# Changing an antibody Fv against an ArnR1-like winged helix-turn-helix protein

The target was a bacterial ArnR1-like winged helix-turn-helix domain-containing protein.

Target sequence: MACINNDGTLTESARRLLGKLTVPTAPEELSKRIGQPVFRVRSSLREMEAAGLVQASEGKFLMTEAGKKLTAESSRVYE

Starting Fv, with heavy (HC) and light (LC) chains each numbered sequentially: VH: EVQLVQSGAEVKKPGESLKISCKGSGYGSGTLLFGWVRQMPGKGLEWMGIINTVISLIRYSPSFQGQVTISADKSISTAYLQWSSLKASDTAMYYCARITVIEGSPLLDIWGQGTMVTVSS VL: DIQMTQSPSTLSASVGDRVTITCRASQSISNYLAWYQQRPGKAPKLLIYKASTLQSGVPSRFSGSGSGTEFTLTISSLQPDDFATYYCQHTNSDSLPKTFGQGTKVEIK

The predicted pose of the binder on its target:
């Protein structure tokens, strides 16, 4: 839910969500892609927009340059 | 190669102000998260705080809250540590470091060379 | 605040010795622990993260183990470059401050 940890680093959930916003994406589409209720997706997008990590245009959301940079610096998920 | 270059040693008197800098060079010009660490003479490392320059967010250790100011100029990949009124007890080596999150752990993976600050007389 | 306590404070050893340094957290930190090396007059250097994973470029004679509240750093065969001070640090993103242990100085015997 929160996009920033207490120490000011990007949460893992925010990093993953930002990675799906490389092109303008509607909340409804994103909800289907990640399997979460639209209201949770909208809440997360609102928080990330307030932090300057995404921007809204015509009902769709796109990762900003700031979001792109922070996602790249937050390092890797090892599977 | 990522490097962090800190400003030079400082000799100051109590009550004076000071601002020291930490600049990323090479790939370090893309450094987004900086940490500051104090080491008093002959003592261990003390975590002072972090700045996330992307979202302009600062977090201090409780021991340093209100004692120093952390800031940054993201256009030149530079972080700052600043005192409005130095005390003799501020005499220490001050390190900056890049913070990289690896497997959910924020790590100080690249360190600056340190700035010695001496406050006396 | 989470307190990190290292032991011993100082350790005398010879080249080739096996060296073990311990770090204790005042409450569980899972495996969110890093080890740093600081050679005399130099900046610290990251050695190990997540308790046991070696940072790139760190020699295999270094190893880490532990979880919860008890952690160890081991140097299997001490080399001349390993005479330094070693610090543990908890690294959980939800905890502040990111306290360091007091340090363990490894000196030549």
């Amino acid at each position: 839910m929160a996009c920033i940890n207490n120490d000011g680093t990007l949460t893992e959930s925010a990093r993953r969500l930002l990675g799906k916003l490389t092109v303008p994406t509607a909340p409804e589409e994103l909800s289907k892609r990640i399997g979460q209720p639209v209201f949770r997706v909208r809440s997360s997008l609102r928080e990330m927009e307030a932090a300057g990590l995404v921007q809204a245009s015509e009902g769709k959301f796109l990762m900003t340059e700031a979001g792109k940079k922070l996602t790249a610096e937050s390092s890797r998920v090892y599977e | 190669e990522v490097q962090l270059v800190q400003s030079g040693a400082e000799v100051k008197k109590p009550g004076e102000s000071l601002k020291i800098s930490c600049k990323g060079s090479g790939y370090g010009s893309g450094t987004l998260l900086f940490g500051w660490v104090r080491q008093m003479p002959g003592k261990g490392l003390e975590w002072m705080g972090i700045i996330n320059t992307v979202i302009s967010l600062i977090r201090y250790s409780p021991s340093f809250q209100g004692q120093v100011t952390i800031s940054a100029d993201k256009s030149i990949s530079t972080a700052y540590l600043q005192w409005s009124s130095l005390k003799a007890s501020d005499t220490a080596m001050y390190y900056c470091a890049r913070i990289t999150v690896i497997e959910g752990s924020p790590l100080l993976d690249i360190w600056g060379q340190g700035t010695m600050v001496t406050v006396s007389s | 605040d989470i307190q990190m306590t290292q032991s011993p404070s100082t350790l005398s050893a010879s080249v080739g010795d096996r060296v073990t340094i311990t770090c204790r957290a005042s409450q569980s930190i899972s495996n969110y622990l890093a080890w740093y090396q600081q050679r005399p007059g130099k900046a610290p250097k990251l050695l190990i993260y997540k308790a046991s994973t070696l940072q790139s470029g760190v020699p295999s004679r270094f190893s880490g183990s532990g979880s919860g509240t008890e952690f160890t750093l081991t140097i299997s065969s001490l080399q001349p470059d390993d005479f330094a001070t070693y610090y543990c640090q908890h690294t959980n993103s939800d905890s502040l401050p990111k306290t360091f242990g007091q340090g363990t100085k490894v000196e030549i015997k």

All structures and outcomes were computed rather than measured, with each change judged by how a predicted interface scored.

## HC P106→S

HC P106, in CDR-H3, only grazed the target's D7 and T9. With serine there, the modelled interface improved, and this mutant became the running best.

The new hydroxyl hydrogen-bonded to target D7. Nearby, LC S93 lost a hydrogen bond to D7, while LC D94 gained one to the backbone of target N6. Proline cannot donate a hydrogen bond, so serine probably made a better neighbor for the carboxylate.

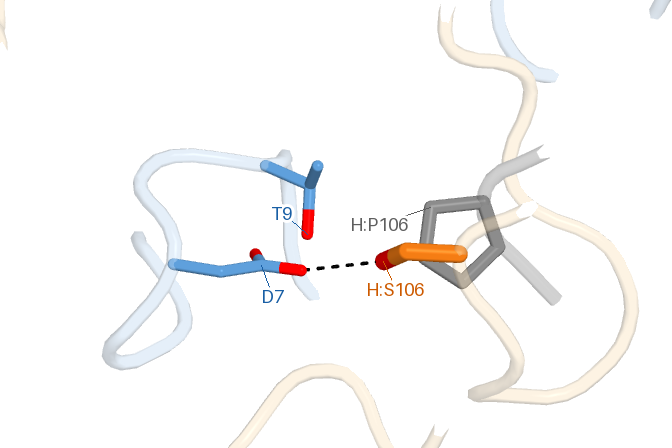
HC P106→S beside target D7 and T9, with the old side chain gray, the new one orange and target residues blue. In every panel, a dashed line is a polar contact in that particular model; the text counts only contacts that most of the models share.

## HC L33→R / LC Q55→F / LC S93→T

HC L33 in CDR-H1 rested on target T9, and LC Q55 in CDR-L2 had no stable contact. LC S93 in CDR-L3 lay against target N5 and shared a backbone hydrogen bond with D7. The mutant came out behind in the prediction and was set aside.

The arginine added a salt bridge to target E73, the threonine added a hydrogen bond to N5, and the phenylalanine brushed Y78. HC R59 lost its packing on target D7, but the contacts did not clearly explain the decline.

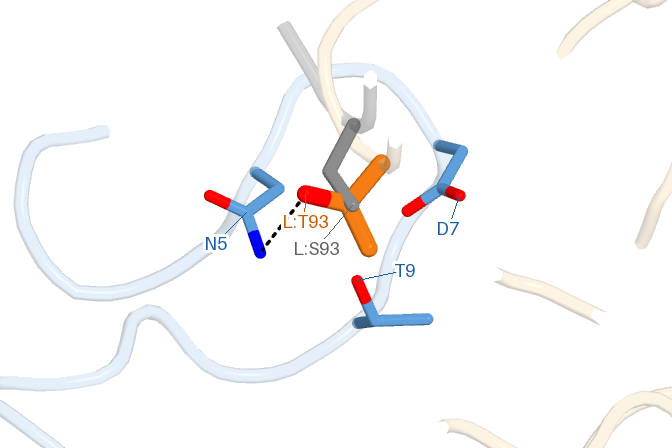
LC S93→T with target N5, D7 and T9.

## HC G104→D

HC G104, in CDR-H3, made no lasting contact with the target. Aspartate scored about the same, and glycine stayed.

The new side chain only skimmed target N5 and E12, apparently too loosely to matter.

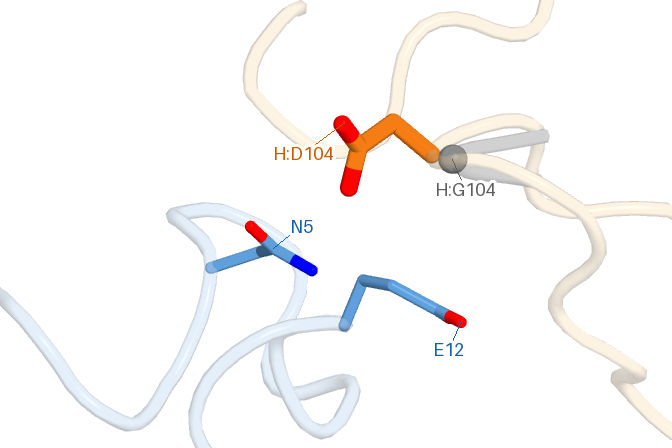
HC G104→D near target N5 and E12.

## HC V54→N / HC E103→Y / LC K98→Y

HC V54 in CDR-H2 sat on the target's helical A66 and L70, while HC E103 in CDR-H3 had no steady partner. LC K98 in CDR-L3 packed against target D7 and formed a salt bridge with it. The mutant was far inferior by the score and was dropped.

No reliable complex emerged. Putting an amide on a nonpolar patch and removing the charge partner of D7 were both plausible causes.

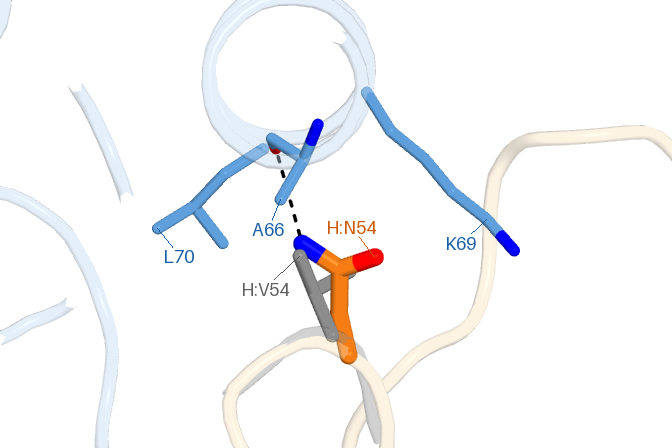
HC V54→N with target A66, K69 and L70.

## HC I50→R / HC L57→H / LC S56→M

In CDR-H2, HC I50 lay against target D7 and HC L57 against G8. LC S56, in CDR-L2, had no regular contact. These changes were predicted to weaken binding greatly, and none was kept.

The Fv could not be placed with confidence. Although arginine complements aspartate in charge, it may have been too long for the already surrounded D7.

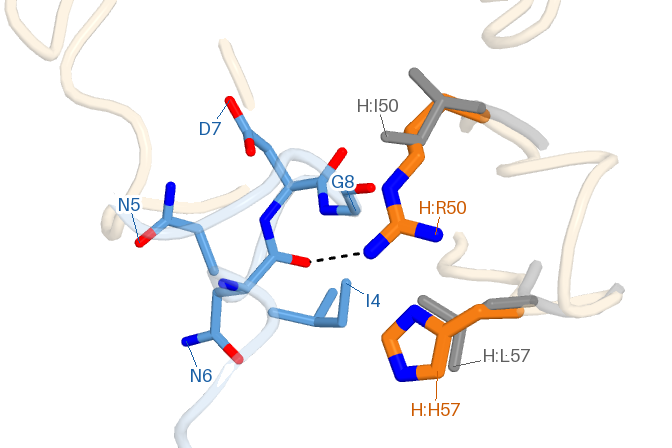
HC I50→R and HC L57→H beside target I4 through G8.

## HC L57→N / HC S106→Y / LC L96→D

HC L57 touched target G8, HC S106 hydrogen-bonded to D7, and LC L96 in CDR-L3 covered N6 and D7. The modelled interface deteriorated sharply, leaving the running best in place.

The binding pose became uncertain. Tyrosine may have crowded target D7, and the new aspartate may have repelled it.

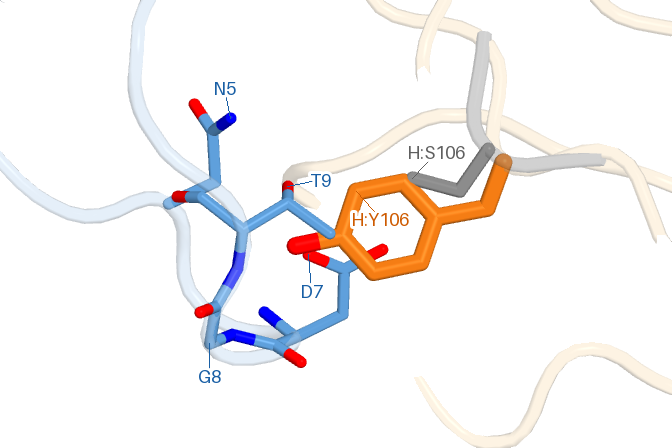
HC S106→Y, overlaid on the earlier design's pose, with target N5, D7, G8 and T9.

## HC G30→D / HC I55→L / HC E103→D

HC G30 in CDR-H1 brushed target E73, HC I55 in CDR-H2 packed against I4 and L53, and HC E103 had no consistent contact. This mutant came out ahead in the prediction, and all three changes entered the running best.

The leucine kept both hydrophobic partners and also reached target L70, perhaps because it branches farther from the backbone. HC D103 hydrogen-bonded through its backbone to target Y78, while HC D30 still only grazed E73. Fuller nonpolar packing was a likely contributor, though no change was tested alone.

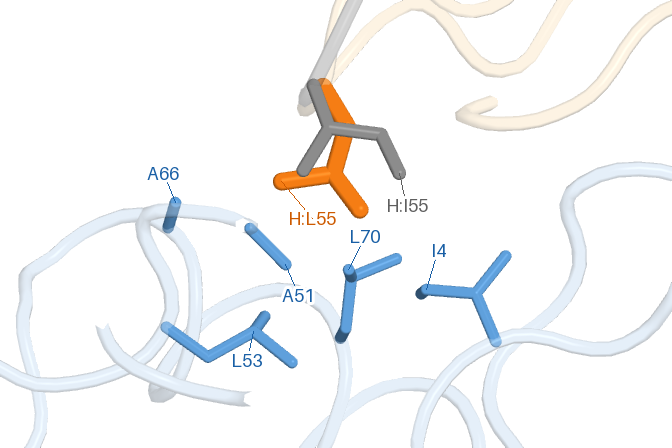
HC I55→L among target I4, A51, L53, A66 and L70.

## HC L57→H

In the new running best, HC L57 lightly touched target I4 and G8. The histidine mutant was expected to be a weaker binder, so leucine remained.

The ring packed on target G8, and LC L96 gained contact with N6. These gains did not account for the result, but a rigid, polar ring may have suited the spot less well than leucine.

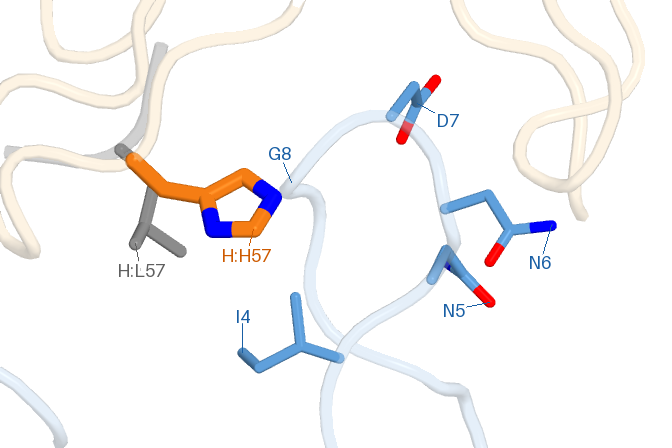
HC L57→H alongside target I4 through G8.

## HC I50→Q / HC L57→P / LC S93→N

HC I50 leaned on target D7, and HC L57 skimmed I4 and G8. LC S93 touched target N5 and paired backbones with D7. The mutant fell far behind in the prediction and was discarded.

There was no dependable pose to inspect. Proline could have distorted CDR-H2, and the new amides could have disturbed the fit around target D7.

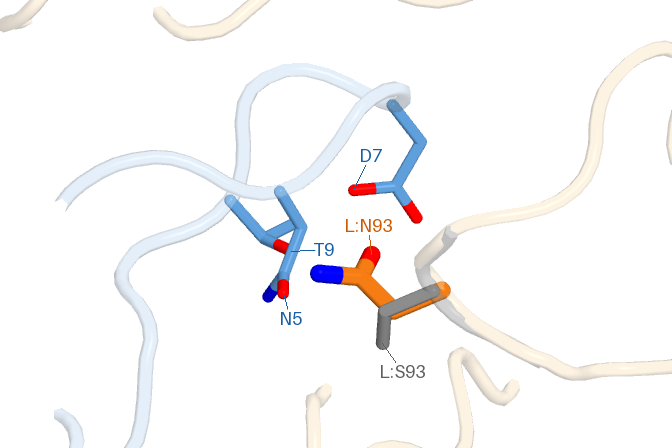
LC S93→N, overlaid on the earlier design's pose, with target N5, D7 and T9.

## HC V54→F / LC D94→E / LC K98→F

HC V54 contacted target A66 and L70. LC D94, in CDR-L3, exchanged hydrogen bonds with target N6, and LC K98 held its salt bridge to D7. The mutant was expected to be a much weaker binder and was not retained.

Its placement was unresolved. As in the earlier mutant that replaced both HC V54 and LC K98, the salt bridge was removed, and phenylalanine may also have been too bulky against the target helix.

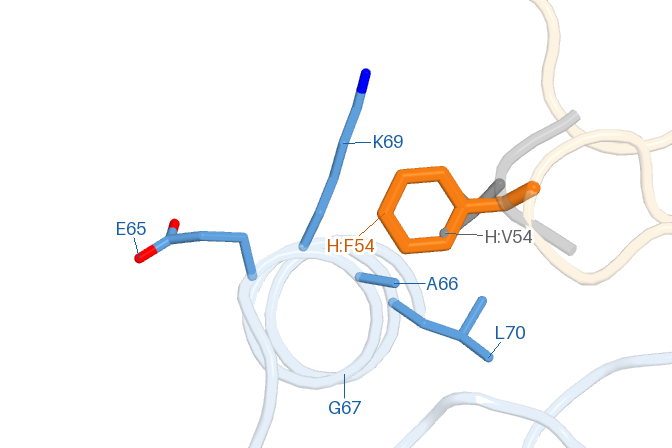
HC V54→F beside target A66, K69 and L70.

## HC L55→I / HC V101→I / LC D94→E

HC L55 spanned target I4, L53 and L70, HC V101 in CDR-H3 rested on T9, and LC D94 hydrogen-bonded to N6. The mutant was inferior by the score, so the running best stood.

HC I55 touched target I4 and A51 but neither leucine. HC I101 additionally reached target S74, LC E94 packed on N5 but lost the bond to the N6 backbone, and LC S93 gained a hydrogen bond to N5. The lost leucine contacts fit a preference for leucine at HC 55, without proving it.

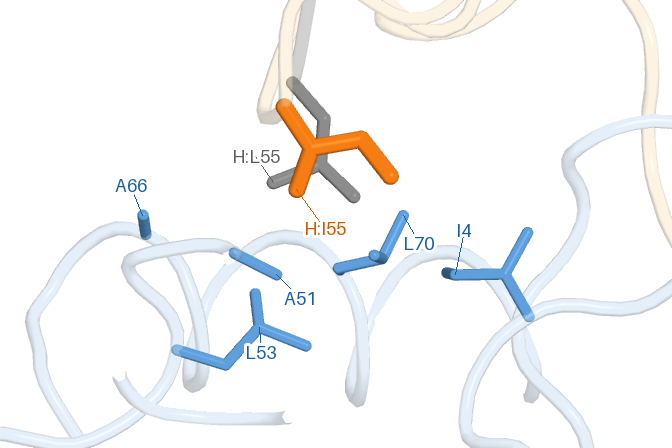
HC L55→I among target I4, A51, L53, A66 and L70.

## HC I99→V / HC G104→D / LC S95→E

HC I99 in CDR-H3 just reached target T9, while HC G104 and CDR-L3's LC S95 had no stable contacts. Together the changes were predicted to strengthen binding, and the mutant became the running best.

HC D104 now hydrogen-bonded to target N5 and the E12 backbone, and packed against T11 and E12. LC D94 added packing on target N6, although HC D103 came near the like-charged E12. Neither HC V99 nor LC E95 held a target contact. Since HC G104→D alone had made little difference, these changes or those adopted in between may have helped position the aspartate.

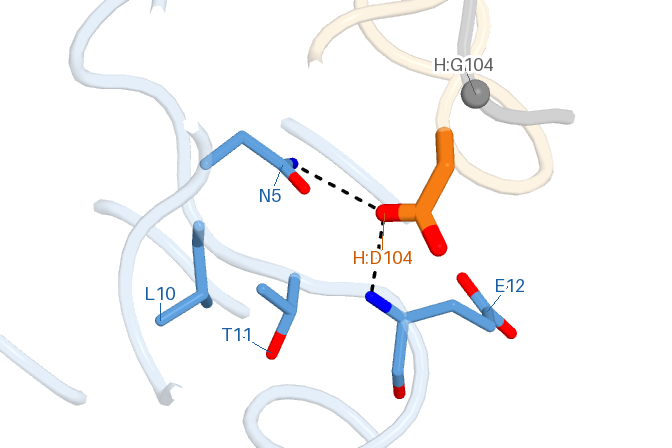
HC G104→D with target N5, L10, T11 and E12.

## HC S29→W / HC R59→H / LC D94→L

HC S29 in CDR-H1 had no steady partner. HC R59 in CDR-H2 hydrogen-bonded to the target's N6 backbone and lay against D7, while LC D94 both touched and hydrogen-bonded to N6. The modelled interface deteriorated greatly, and the mutant was set aside.

The tryptophan spread over target E73, R76 and V77, and the histidine preserved the arginine's contacts. However, LC L94 packed on target N5 and could not bond to the N6 backbone. Among other shifts, HC L57 left target G8 and HC D104 left T11. The added surface apparently did not offset a poorer fit around N6.

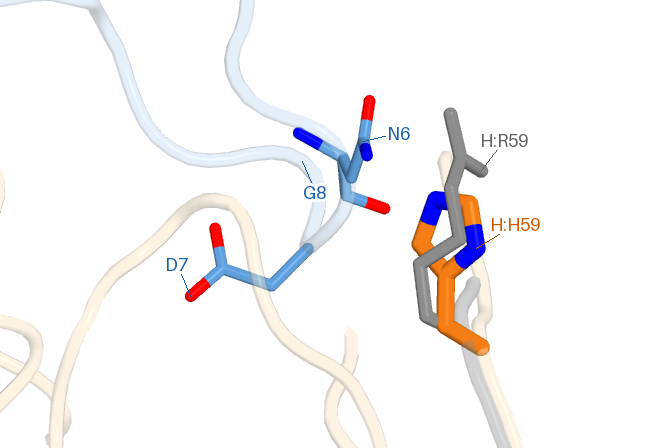
HC R59→H with target N6, D7 and G8.

## HC I102→V

HC I102, in CDR-H3, had no persistent contact with the target. Valine left the prediction essentially level and was not adopted.

It did pack against target Y78, but this contact near the end of the chain seemingly added little.

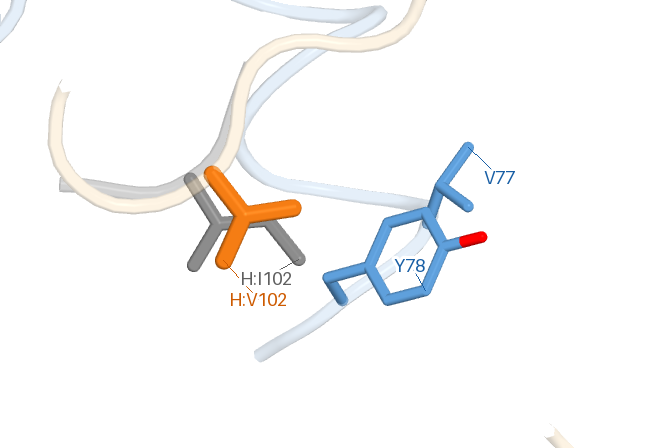
HC I102→V near target V77 and Y78.

## HC D104→G / HC S106→R / LC D94→N

HC D104 engaged target N5, T11 and E12, HC S106 hydrogen-bonded to D7, and LC D94 gripped N6. The mutant was far inferior by the score, and the running best was unchanged.

The asparagine kept its predecessor's contacts, and the arginine formed a salt bridge with target D7 and a hydrogen bond to T9. Yet the contacts at HC 104 vanished, HC I50 lost target D7, and HC L57 shifted from G8 to I4. Removing the aspartate and crowding D7 probably outweighed the new charge pair.

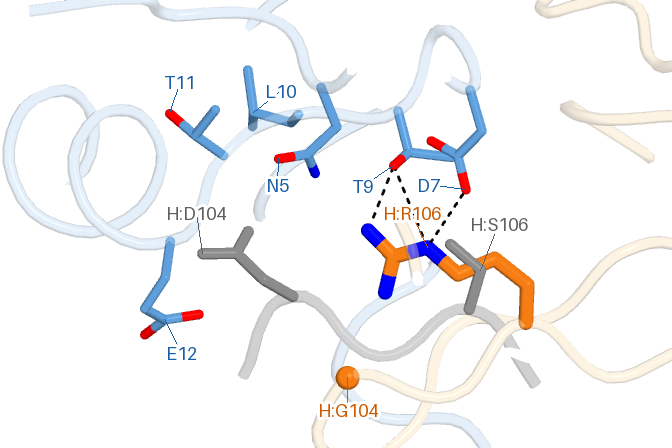
HC S106→R and HC D104→G with target N5, D7 and T9 through E12.

## HC L55→F / HC D104→V / HC S106→R

HC L55 lay on target L53 and L70. HC D104 hydrogen-bonded to target N5 and the E12 backbone, and HC S106 to D7. The changes were predicted to weaken binding severely and were left out.

No trustworthy pose was found. Valine could not make the aspartate's side-chain hydrogen bonds, and the two larger residues may have overfilled their sites.

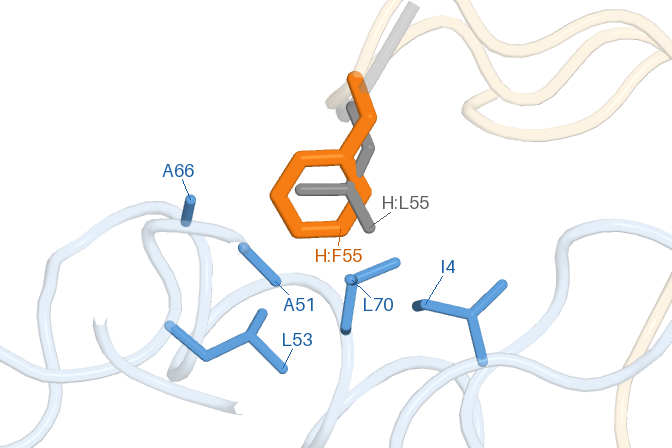
HC L55→F among target I4, A51, L53, A66 and L70.

## HC L32→P

HC L32, in CDR-H1, packed along the target helix at K69 and E73. The proline mutant scored about even, and leucine was retained.

Proline kept only target E73, while HC V54 picked up K69, possibly compensating. LC D94 also lost its packing on target N6.

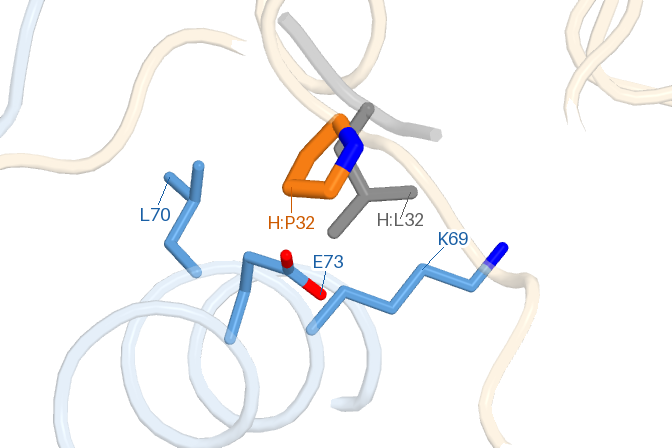
HC L32→P beside target K69, L70 and E73.

## The final design

The best design overall carried HC G30→D / HC I55→L / HC I99→V / HC E103→D / HC G104→D / HC P106→S / LC S95→E. It was far superior to the start by the score, with a confidently predicted interface.

Final sequence: VH: EVQLVQSGAEVKKPGESLKISCKGSGYGSDTLLFGWVRQMPGKGLEWMGIINTVLSLIRYSPSFQGQVTISADKSISTAYLQWSSLKASDTAMYYCARVTVIDDSSLLDIWGQGTMVTVSS VL: DIQMTQSPSTLSASVGDRVTITCRASQSISNYLAWYQQRPGKAPKLLIYKASTLQSGVPSRFSGSGSGTEFTLTISSLQPDDFATYYCQHTNSDELPKTFGQGTKVEIK

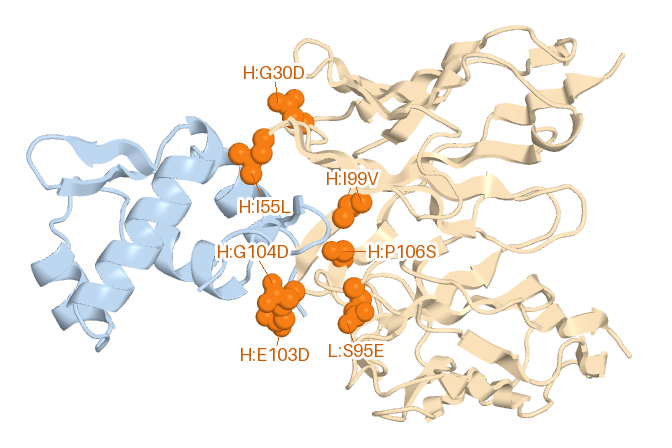
The final complex, with the target pale blue, the binder pale orange and side chains that differ from the start as orange spheres.

## What the predictions favored

The interface centered on the target's loop and strand from N5 to T9. Around target D7, the predictions favored a small hydrogen-bond donor at HC 106, a positive charge at LC K98, and aliphatic packing from HC I50 and LC L96. LC S93, LC D94, HC R59 and HC N52 hydrogen-bonded to this stretch's backbone, while HC L33 and HC V101 covered target T9. Aspartate at HC 104 linked target N5 to E12, though only in the later sequence context.

On the target's nonpolar patch of L53, A66 and L70, modest aliphatic side chains were favored: valine at HC 54 and leucine at HC 55. Leucine was also preferred to histidine at HC 57, beside target G8. At the helix edge, HC R98 formed a salt bridge with target E73.

The predictions argued against bulky or acidic replacements beside target D7, aromatics at HC 54 or HC 55, and giving up LC K98, LC D94 or an engaged HC D104, although all of these were tested only in combinations. New salt bridges and extra peripheral packing did not rescue mutants that also altered these central contacts.